# Designing an antibody Fv against a Shewanella DUF4144 family protein

The target, a DUF4144 family protein from Shewanella: MTTAPKNELTDVCWPALWLAAQADELVVVEDLHDLIALAGEQYRLVNVADRLIDSQLQQWCWQDNAWLHQPARCTLVELTEHFRRHAALCNVCCLEKLTFPDFTTLINTLKSID

The starting Fv, numbered sequentially along each chain: VH: QVQLKESGPGLVAPSQSLSITCTVSGFSLTSYSINWVRQPPEKGLEWLGMITSSGSTDYNSALKSRLSITKDNSKSQVFLKMNSLQTDDTARYYCAMEYLENIFLYWGQGTLVTVSA VL: NIMMTQSPSSLAVSAGEKVTMSCKSSQSLLNEDLNVNLLAWYQQKPGQSPKLLIYWESSRYSGVPDRFTGSGSGTDFTLTINSVQTEDLAVYYCHQSYSGNTFGGGTKLEIK

Predicted structure:
């Protein structure tokens, strides 16, 4: 029996966003299987302090080989700031005034620029 | 990209100790657990033990008294030590990266260890 | 501790045939939080390291051909290859990760 924490992913409302702690990259995660597919197919491996933000703005942090649920929710304002940084990597213009009414609009826009 | 590579002594005399190093690249040992698995010639896979990203260990209960797993995060190295070797410890020894709910996603090539007088 | 029993130990078939191999666990492998069985299948071709084929009983890993299908009921699990190809020559291992880690004894697939 290991002493490592277990993943706390039961209540994730998919789709979600994976926020890298050390980069400006946002990655859409459609479900639990997508986490495994991304790790294999695209070599998108999580690092400590990476975050997973679900469609209800709940969040998880990668720590000790597990996704651990965090009590504080993310805000749409914060996610929009992360979106702008990601979009800048894609050479999308006119980002300073970009806002989103909800998570669904943000994530659909993110899919369109990838 | 992601790589794991085992390095061991090749040939060991009975009753001696085995030391194998797993060197990883493309990921951090502070983010992932490493598992050790061996395979005797023409036989199946046997799990030996693991070390978590935080440094906790777990071992196959049948072998626990002879095993020690440690690591050095800064060198990207995991170490397997096994004491009191006998000829039936002859096997290919693998390290593997564990991902999400204990899936062994990436494996090294393995290193053959032969225990012979 | 959880025992994993695979059968048959070996089989030989012609290319294009369907094969089925069995893996039985001595207890439930159900992770109730994720509602998945913690059962994986690994393929090991001659001279190579094991490679993940199926995780969580029935989920095909990235890049695995759709001729490979995992299924199960209770403690009985099955790997099926719908139309065997010559490159499928390998030993197939099931693996439980519910409590500790245990591999089955393997099923060796040969192509006639």
């Amino acid at each position: 029996m290991t002493t490592a924490p277990k993943n706390e992913l039961t209540d994730v409302c998919w789709p979600a966003l994976w926020l890298a702690a050390q980069a400006d990259e946002l990655v859409v995660v459609e479900d639990l299987h997508d986490l495994i597919a991304l790790a294999g197919e695209q070599y998108r491996l999580v690092n400590v302090a990476d975050r997973l933000i679900d469609s209800q703005l709940q969040q998880w942090c990668w720590q000790d080989n597990a996704w651990l649920h965090q009590p504080a929710r993310c805000t749409l304002v914060e996610l929009t700031e992360h979106f702008r940084r990601h979009a800048a990597l894609c050479n999308v213009c006119c980002l300073e005034k970009l806002t989103f009414p909800d998570f669904t609009t943000l994530i659909n826009t993110l899919k369109s620029i990838d | 990209q992601v790589q794991l590579k085992e390095s061991g002594p090749g040939l060991v005399a009975p009753s001696q100790s085995l030391s194998i190093t797993c060197t990883v690249s493309g990921f951090s040992l502070t983010s992932y657990s490493i598992n050790w698995v061996r395979q005797p010639p023409e036989k199946g896979l046997e799990w030996l033990g693991m070390i978590t990203s935080s440094g906790s260990t777990d071992y196959n209960s049948a072998l626990k008294s002879r095993l020690s797993i440690t690591k050095d995060n800064s060198k990207s190295q995991v170490f397997l030590k096994m004491n009191s070797l006998q000829t039936d410890d002859t096997a290919r020894y693998y390290c593997a990266m564990e991902y999400l709910e204990n899936i062994f996603l990436y494996w090294g090539q393995g290193t053959l260890v032969t225990v012979s007088a | 501790n959880i025992m994993m029993t695979q059968s048959p130990s070996s089989l030989a078939v012609s290319a294009g045939e369907k094969v089925t191999m069995s893996c039985k666990s001595s207890q439930s492998l159900l992770n109730e939080d994720l509602n998945v069985n913690l059962l994986a299948w690994y393929q090991q071709k001659p001279g190579q390291s094991p490679k993940l084929l199926i995780y969580w009983e029935s989920s095909r890993y990235s890049g695995v051909p759709d001729r490979f299908t995992g299924s199960g009921s209770g403690t009985d699990f099955t790997l099926t290859i719908n139309s065997v190809q010559t490159e499928d020559l390998a030993v197939y291992y099931c693996h439980q990760s519910y409590s500790g880690n245990t591999f089955g004894g393997g099923t060796k697939l040969e192509i006639k």

All structures and binding outcomes here are computed estimates, and none has been measured.

## VH CDR1 and the target's Leu45, Val46 and Trp62

Before VH Tyr32Ala goes on the order sheet, does it hurt binding? Yes, predicted binding suffers badly against the starting design, our reference. Tyr32 packs against the target's Leu45, Val46 and Trp62 and hydrogen-bonds to the Val46 backbone. Alanine offers neither ring nor hydroxyl, and no reliable complex emerges.

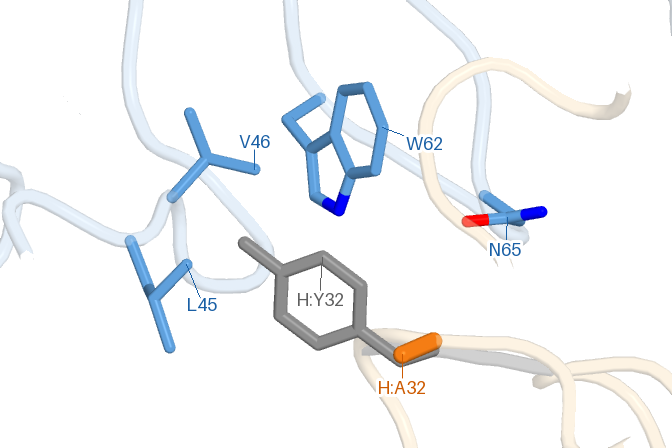
VH Tyr32Ala is overlaid on the reference pose, with the old side chain gray, the new one orange and target Leu45, Val46, Trp62 and Asn65 blue. Each close-up shows one of several predicted models, with close polar atoms joined by dashes; the text goes by what most predictions agree on, which may be fewer bonds.

## VH CDR2, VL CDR1 and the target's N-terminal stretch

Is VH Asp58Asn a good idea or a bad one? Neither, really: predicted binding holds steady, and the reference stays. Asp58 rests against the target's Thr2, whereas asparagine finds no lasting partner. Hydrogen bonds from VH Ser53 and Ser54 to target Asp64 also drop out. The negative charge at 58 seems dispensable.

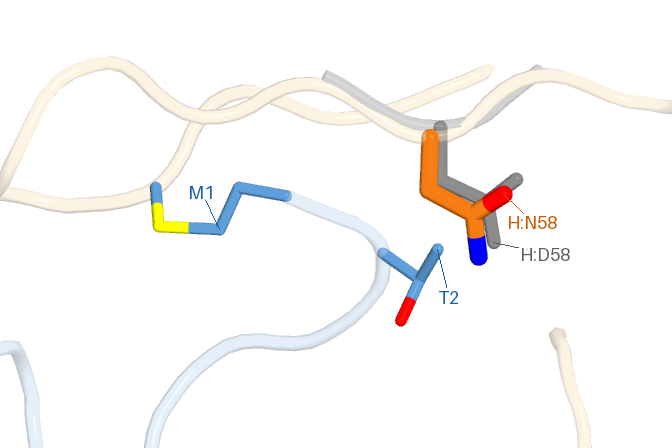
VH Asp58Asn is shown with target Met1 and Thr2.

Is VL Asp33Ala harmful or helpful to the complex? It is predicted to be roughly neutral and is not kept. Asp33 hydrogen-bonds to the target's Thr10 through its own backbone, while alanine only grazes that residue. Neither this bond nor the acidic side chain appears essential.

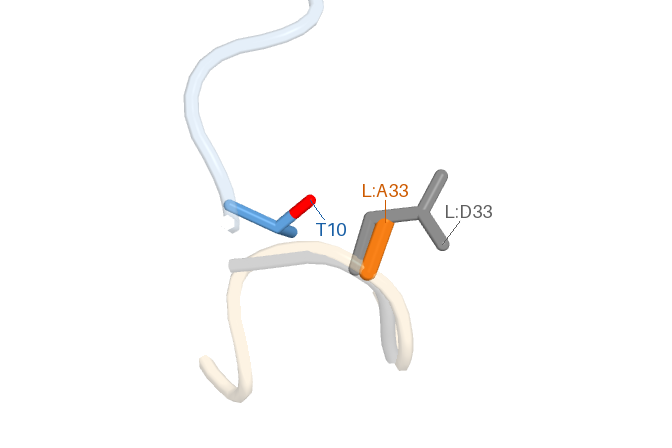
VL Asp33Ala is shown with target Thr10.

How does VH Asp58Val compare with the reference? It falls far short in predicted affinity. The aspartate's contact with target Thr2 gives way to an uncertain binding arrangement. Since asparagine loses that contact harmlessly, valine's branched, nonpolar shape may be at fault, though the contacts do not show how.

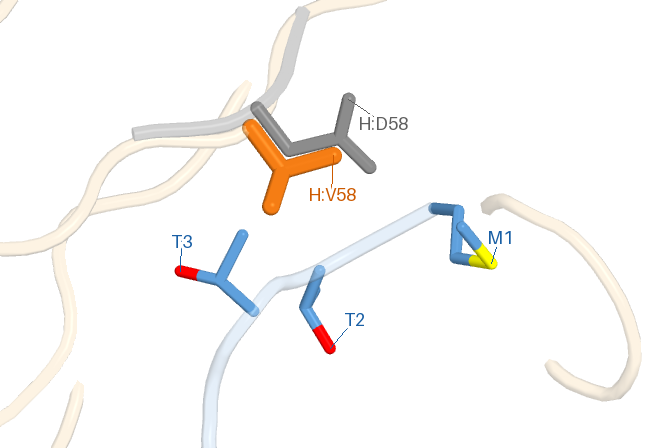
VH Asp58Val is overlaid on the reference pose near target Met1, Thr2 and Thr3.

## Back to VH position 32

Does VH Tyr32Thr make the binder stick better? No, predicted binding gets much worse, with no dependable pose. Threonine keeps a hydroxyl, but it is probably too short to reach the target's Val46 backbone or cover Leu45 and Trp62 as tyrosine does.

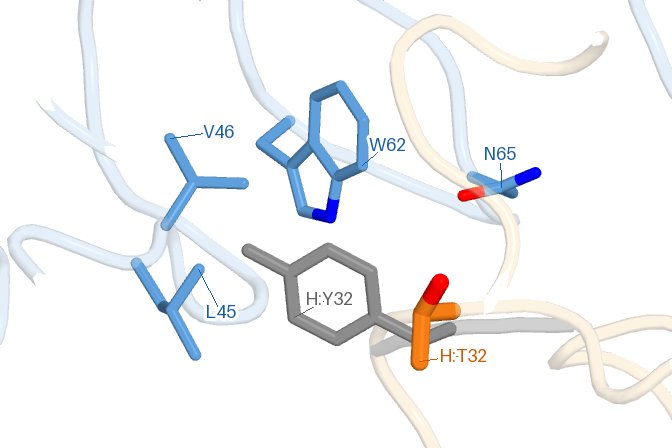
VH Tyr32Thr is overlaid on the reference pose beside target Leu45, Val46, Trp62 and Asn65.

Would ordering VH Tyr32Lys cost us binding? Yes, the predicted loss is large, and the Fv again has no convincing placement. Lysine has length, but it likely brings an unwelcome charge to the target's hydrophobic Leu45, Val46 and Trp62, where a flat ring sat.

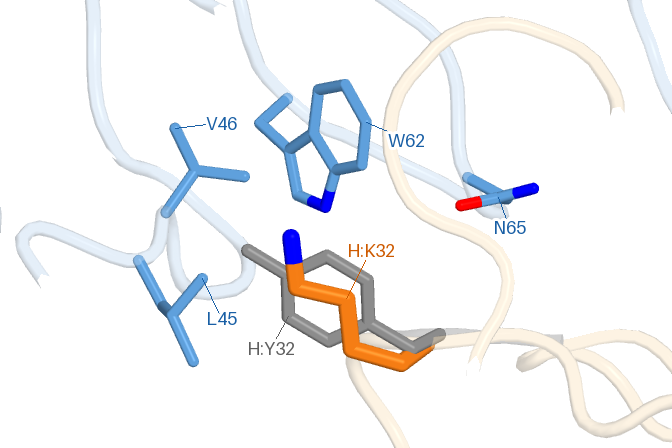
VH Tyr32Lys is overlaid on the reference pose beside target Leu45, Val46, Trp62 and Asn65.

What about VH Tyr32Phe: good idea or bad? Neither, as predicted binding barely moves, so tyrosine stays. Phenylalanine still packs against the target's Leu45 and Val46, though the Trp62 contact and the hydrogen bond to Val46 are gone. VH Phe27 now also meets Leu45. Together, the changes at 32 suggest that the ring matters much more than the hydroxyl.

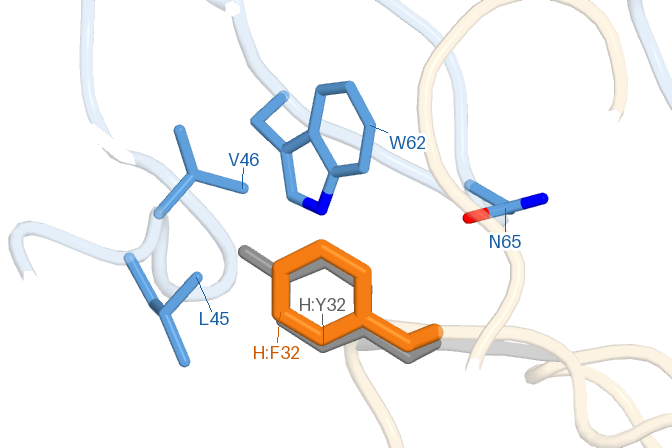
VH Tyr32Phe is shown with target Leu45, Val46, Trp62 and Asn65.

## VL CDR2 and the target's helix

Does VL Ser59Pro harm or help the complex? The prediction is about neutral, and the reference stands. Serine hydrogen-bonds to the target's His33, while proline packs against it. VL Ser62 gains contact with target Glu41, and VH Leu105 leaves target Ala39. This position seems to accept either kind of contact.

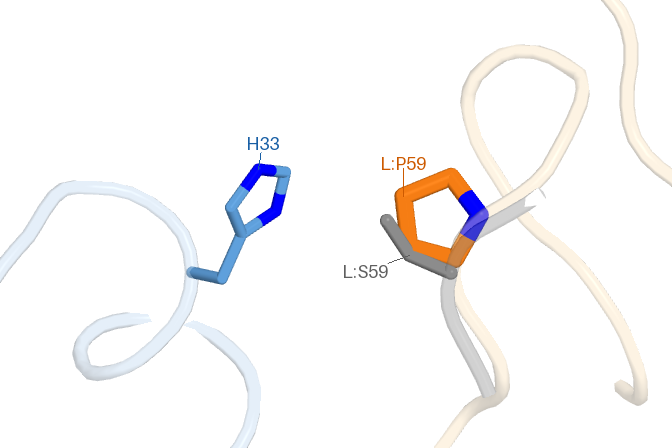
VL Ser59Pro is shown with target His33.

## VH CDR2 and the target's Asp64 loop

How does VH Ser53Ala measure up in affinity? It is predicted to outperform the reference and takes its place. Serine hydrogen-bonds to the target's Asp64 and the backbone of Asn65. Alanine packs against Asp64 and bonds to it through its own backbone. A methyl group may let the loops sit together more comfortably, and it needs no water stripped from a hydroxyl.

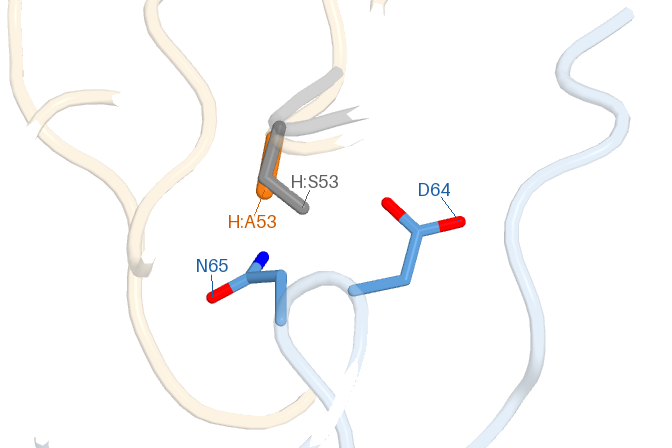
VH Ser53Ala is shown with target Asp64 and Asn65.

## VH CDR3 and VL CDR1 around the target's Asn7

Does VH Leu100Phe, added to this new reference, tighten binding? No, predicted binding worsens, and leucine stays. Leucine sits against the target's Leu35 and Ile36. Phenylalanine keeps Ile36, leaves Leu35 and reaches Asn7, Leu9, Leu32 and Trp67. Meanwhile VL Tyr55 and Tyr61 lose packing against target His33 and Ile36, respectively, and VH Tyr106 loses its bond to the target's Gly40 backbone. The larger ring may nudge its neighbors off the helix.

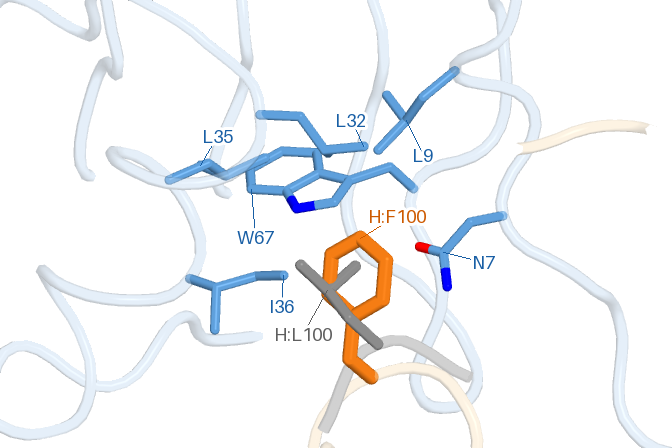
VH Leu100Phe is shown with target Asn7, Leu9, Leu32, Leu35, Ile36 and Trp67.

Before we order VL Asp33Ile, does it hurt binding? Yes, predicted binding suffers, so the change is dropped. The backbone bond to target Thr10 goes, and isoleucine only brushes Lys6, Asn7 and Thr10. Because alanine is tolerated, a bulky hydrophobic group may simply suit these polar surroundings poorly. New contacts from VH Tyr99 to target Leu35 and from VH Tyr106 to target Tyr43 do not compensate.

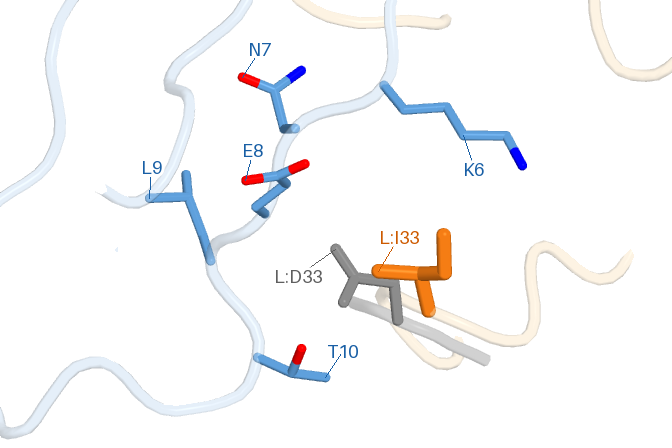
VL Asp33Ile is shown with target Lys6, Asn7, Glu8, Leu9 and Thr10.

## VH CDR1 and the target's Trp62 strand

Is VH Ser31Tyr a good idea or a bad one? A good one: predicted affinity rises, and it joins VH Ser53Ala in the reference. Serine hydrogen-bonds to the backbone of target Val46 and Val48. Tyrosine trades those bonds for packing against Val46, Asn47 and Trp62, keeps the position's backbone bond to Trp62, and adds a backbone-to-backbone bond with Asn65. The ring plausibly extends the nonpolar patch that VH Tyr32 covers. Elsewhere, VH Gln1 and Val2 reach target Tyr43, while VH Tyr99 loses touch with Trp62.

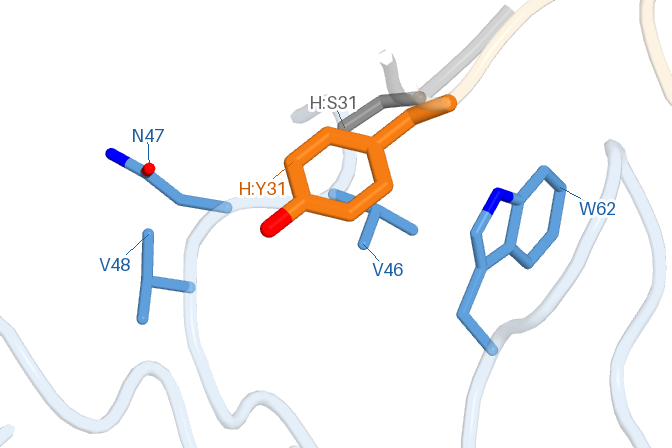
VH Ser31Tyr is shown with target Val46, Asn47, Val48 and Trp62.

## VL CDR2 and the target's Leu32, His33 and Ile36

Is VL Trp56Val harmful or helpful? It is predicted to be very harmful and is discarded. Tryptophan lies across the target's Leu32, His33 and Ile36, and with valine no trustworthy complex forms. Valine is hydrophobic too, but probably much too small to span this helical face.

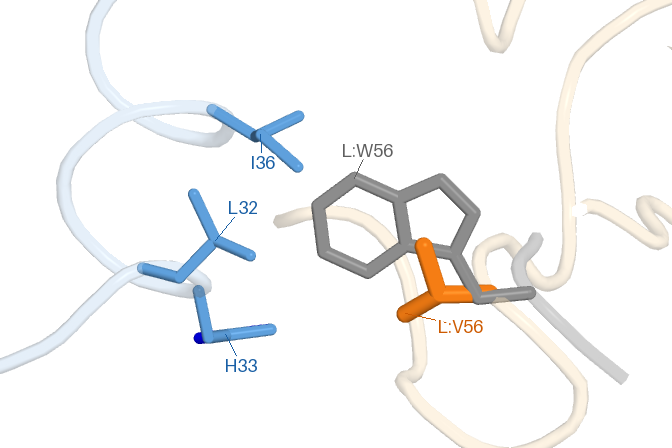
VL Trp56Val is overlaid on the reference pose beside target Leu32, His33 and Ile36.

## VH CDR1 and the target's Asn65

Where does VH Ser33His stand against the reference? It comes out ahead in predicted affinity and is carried forward. Serine scarcely reaches the target's Asn65, whereas histidine packs against both Asp64 and Asn65. VH Tyr99 also regains its contact with target Trp62. A larger, polar ring likely fills spare room beside this polar loop.

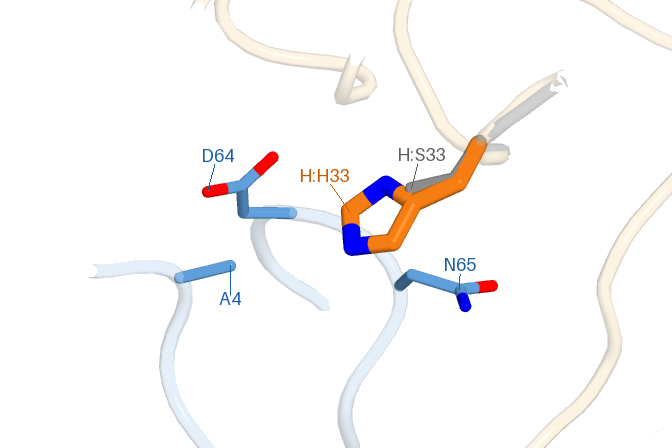
VH Ser33His is shown with target Ala4, Asp64 and Asn65.

## What this target wants

The best design is VH Ser31Tyr+Ser33His+Ser53Ala, with a confidently modelled interface and far better predicted binding than the start.

Its sequence: VH: QVQLKESGPGLVAPSQSLSITCTVSGFSLTYYHINWVRQPPEKGLEWLGMITASGSTDYNSALKSRLSITKDNSKSQVFLKMNSLQTDDTARYYCAMEYLENIFLYWGQGTLVTVSA VL: NIMMTQSPSSLAVSAGEKVTMSCKSSQSLLNEDLNVNLLAWYQQKPGQSPKLLIYWESSRYSGVPDRFTGSGSGTDFTLTINSVQTEDLAVYYCHQSYSGNTFGGGTKLEIK

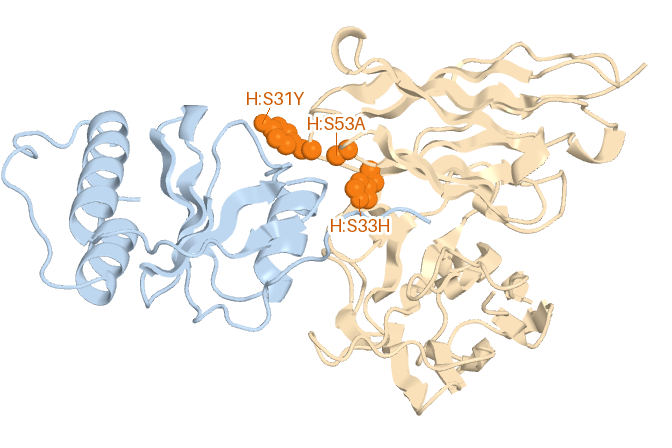
The final complex shows the target in pale blue, the binder in pale orange and the changed side chains as orange spheres.

The predictions favor aromatic cover on two surfaces. Around the target's Leu45, Val46 and Trp62, they call for tyrosine or phenylalanine at VH 32, with tyrosine beside it at VH 31. On the helix bearing Leu32, His33 and Ile36, they favor the broad tryptophan at VL 56, with leucine at VH 100. VH Tyr99 bridges the two surfaces, and VL Tyr55 and Tyr61 line the helix, though these three are untested.

At the target's Asp64 and Asn65, the predictions favor close packing, from alanine at VH 53 and histidine at VH 33. They leave room for asparagine at VH 58, alanine at VL 33 and proline at VL 59.

They argue against small or charged replacements for VH Tyr32, valine at VL 56 or VH 58, isoleucine at VL 33, and phenylalanine at VH 100, where touching more of the target still lowers predicted binding.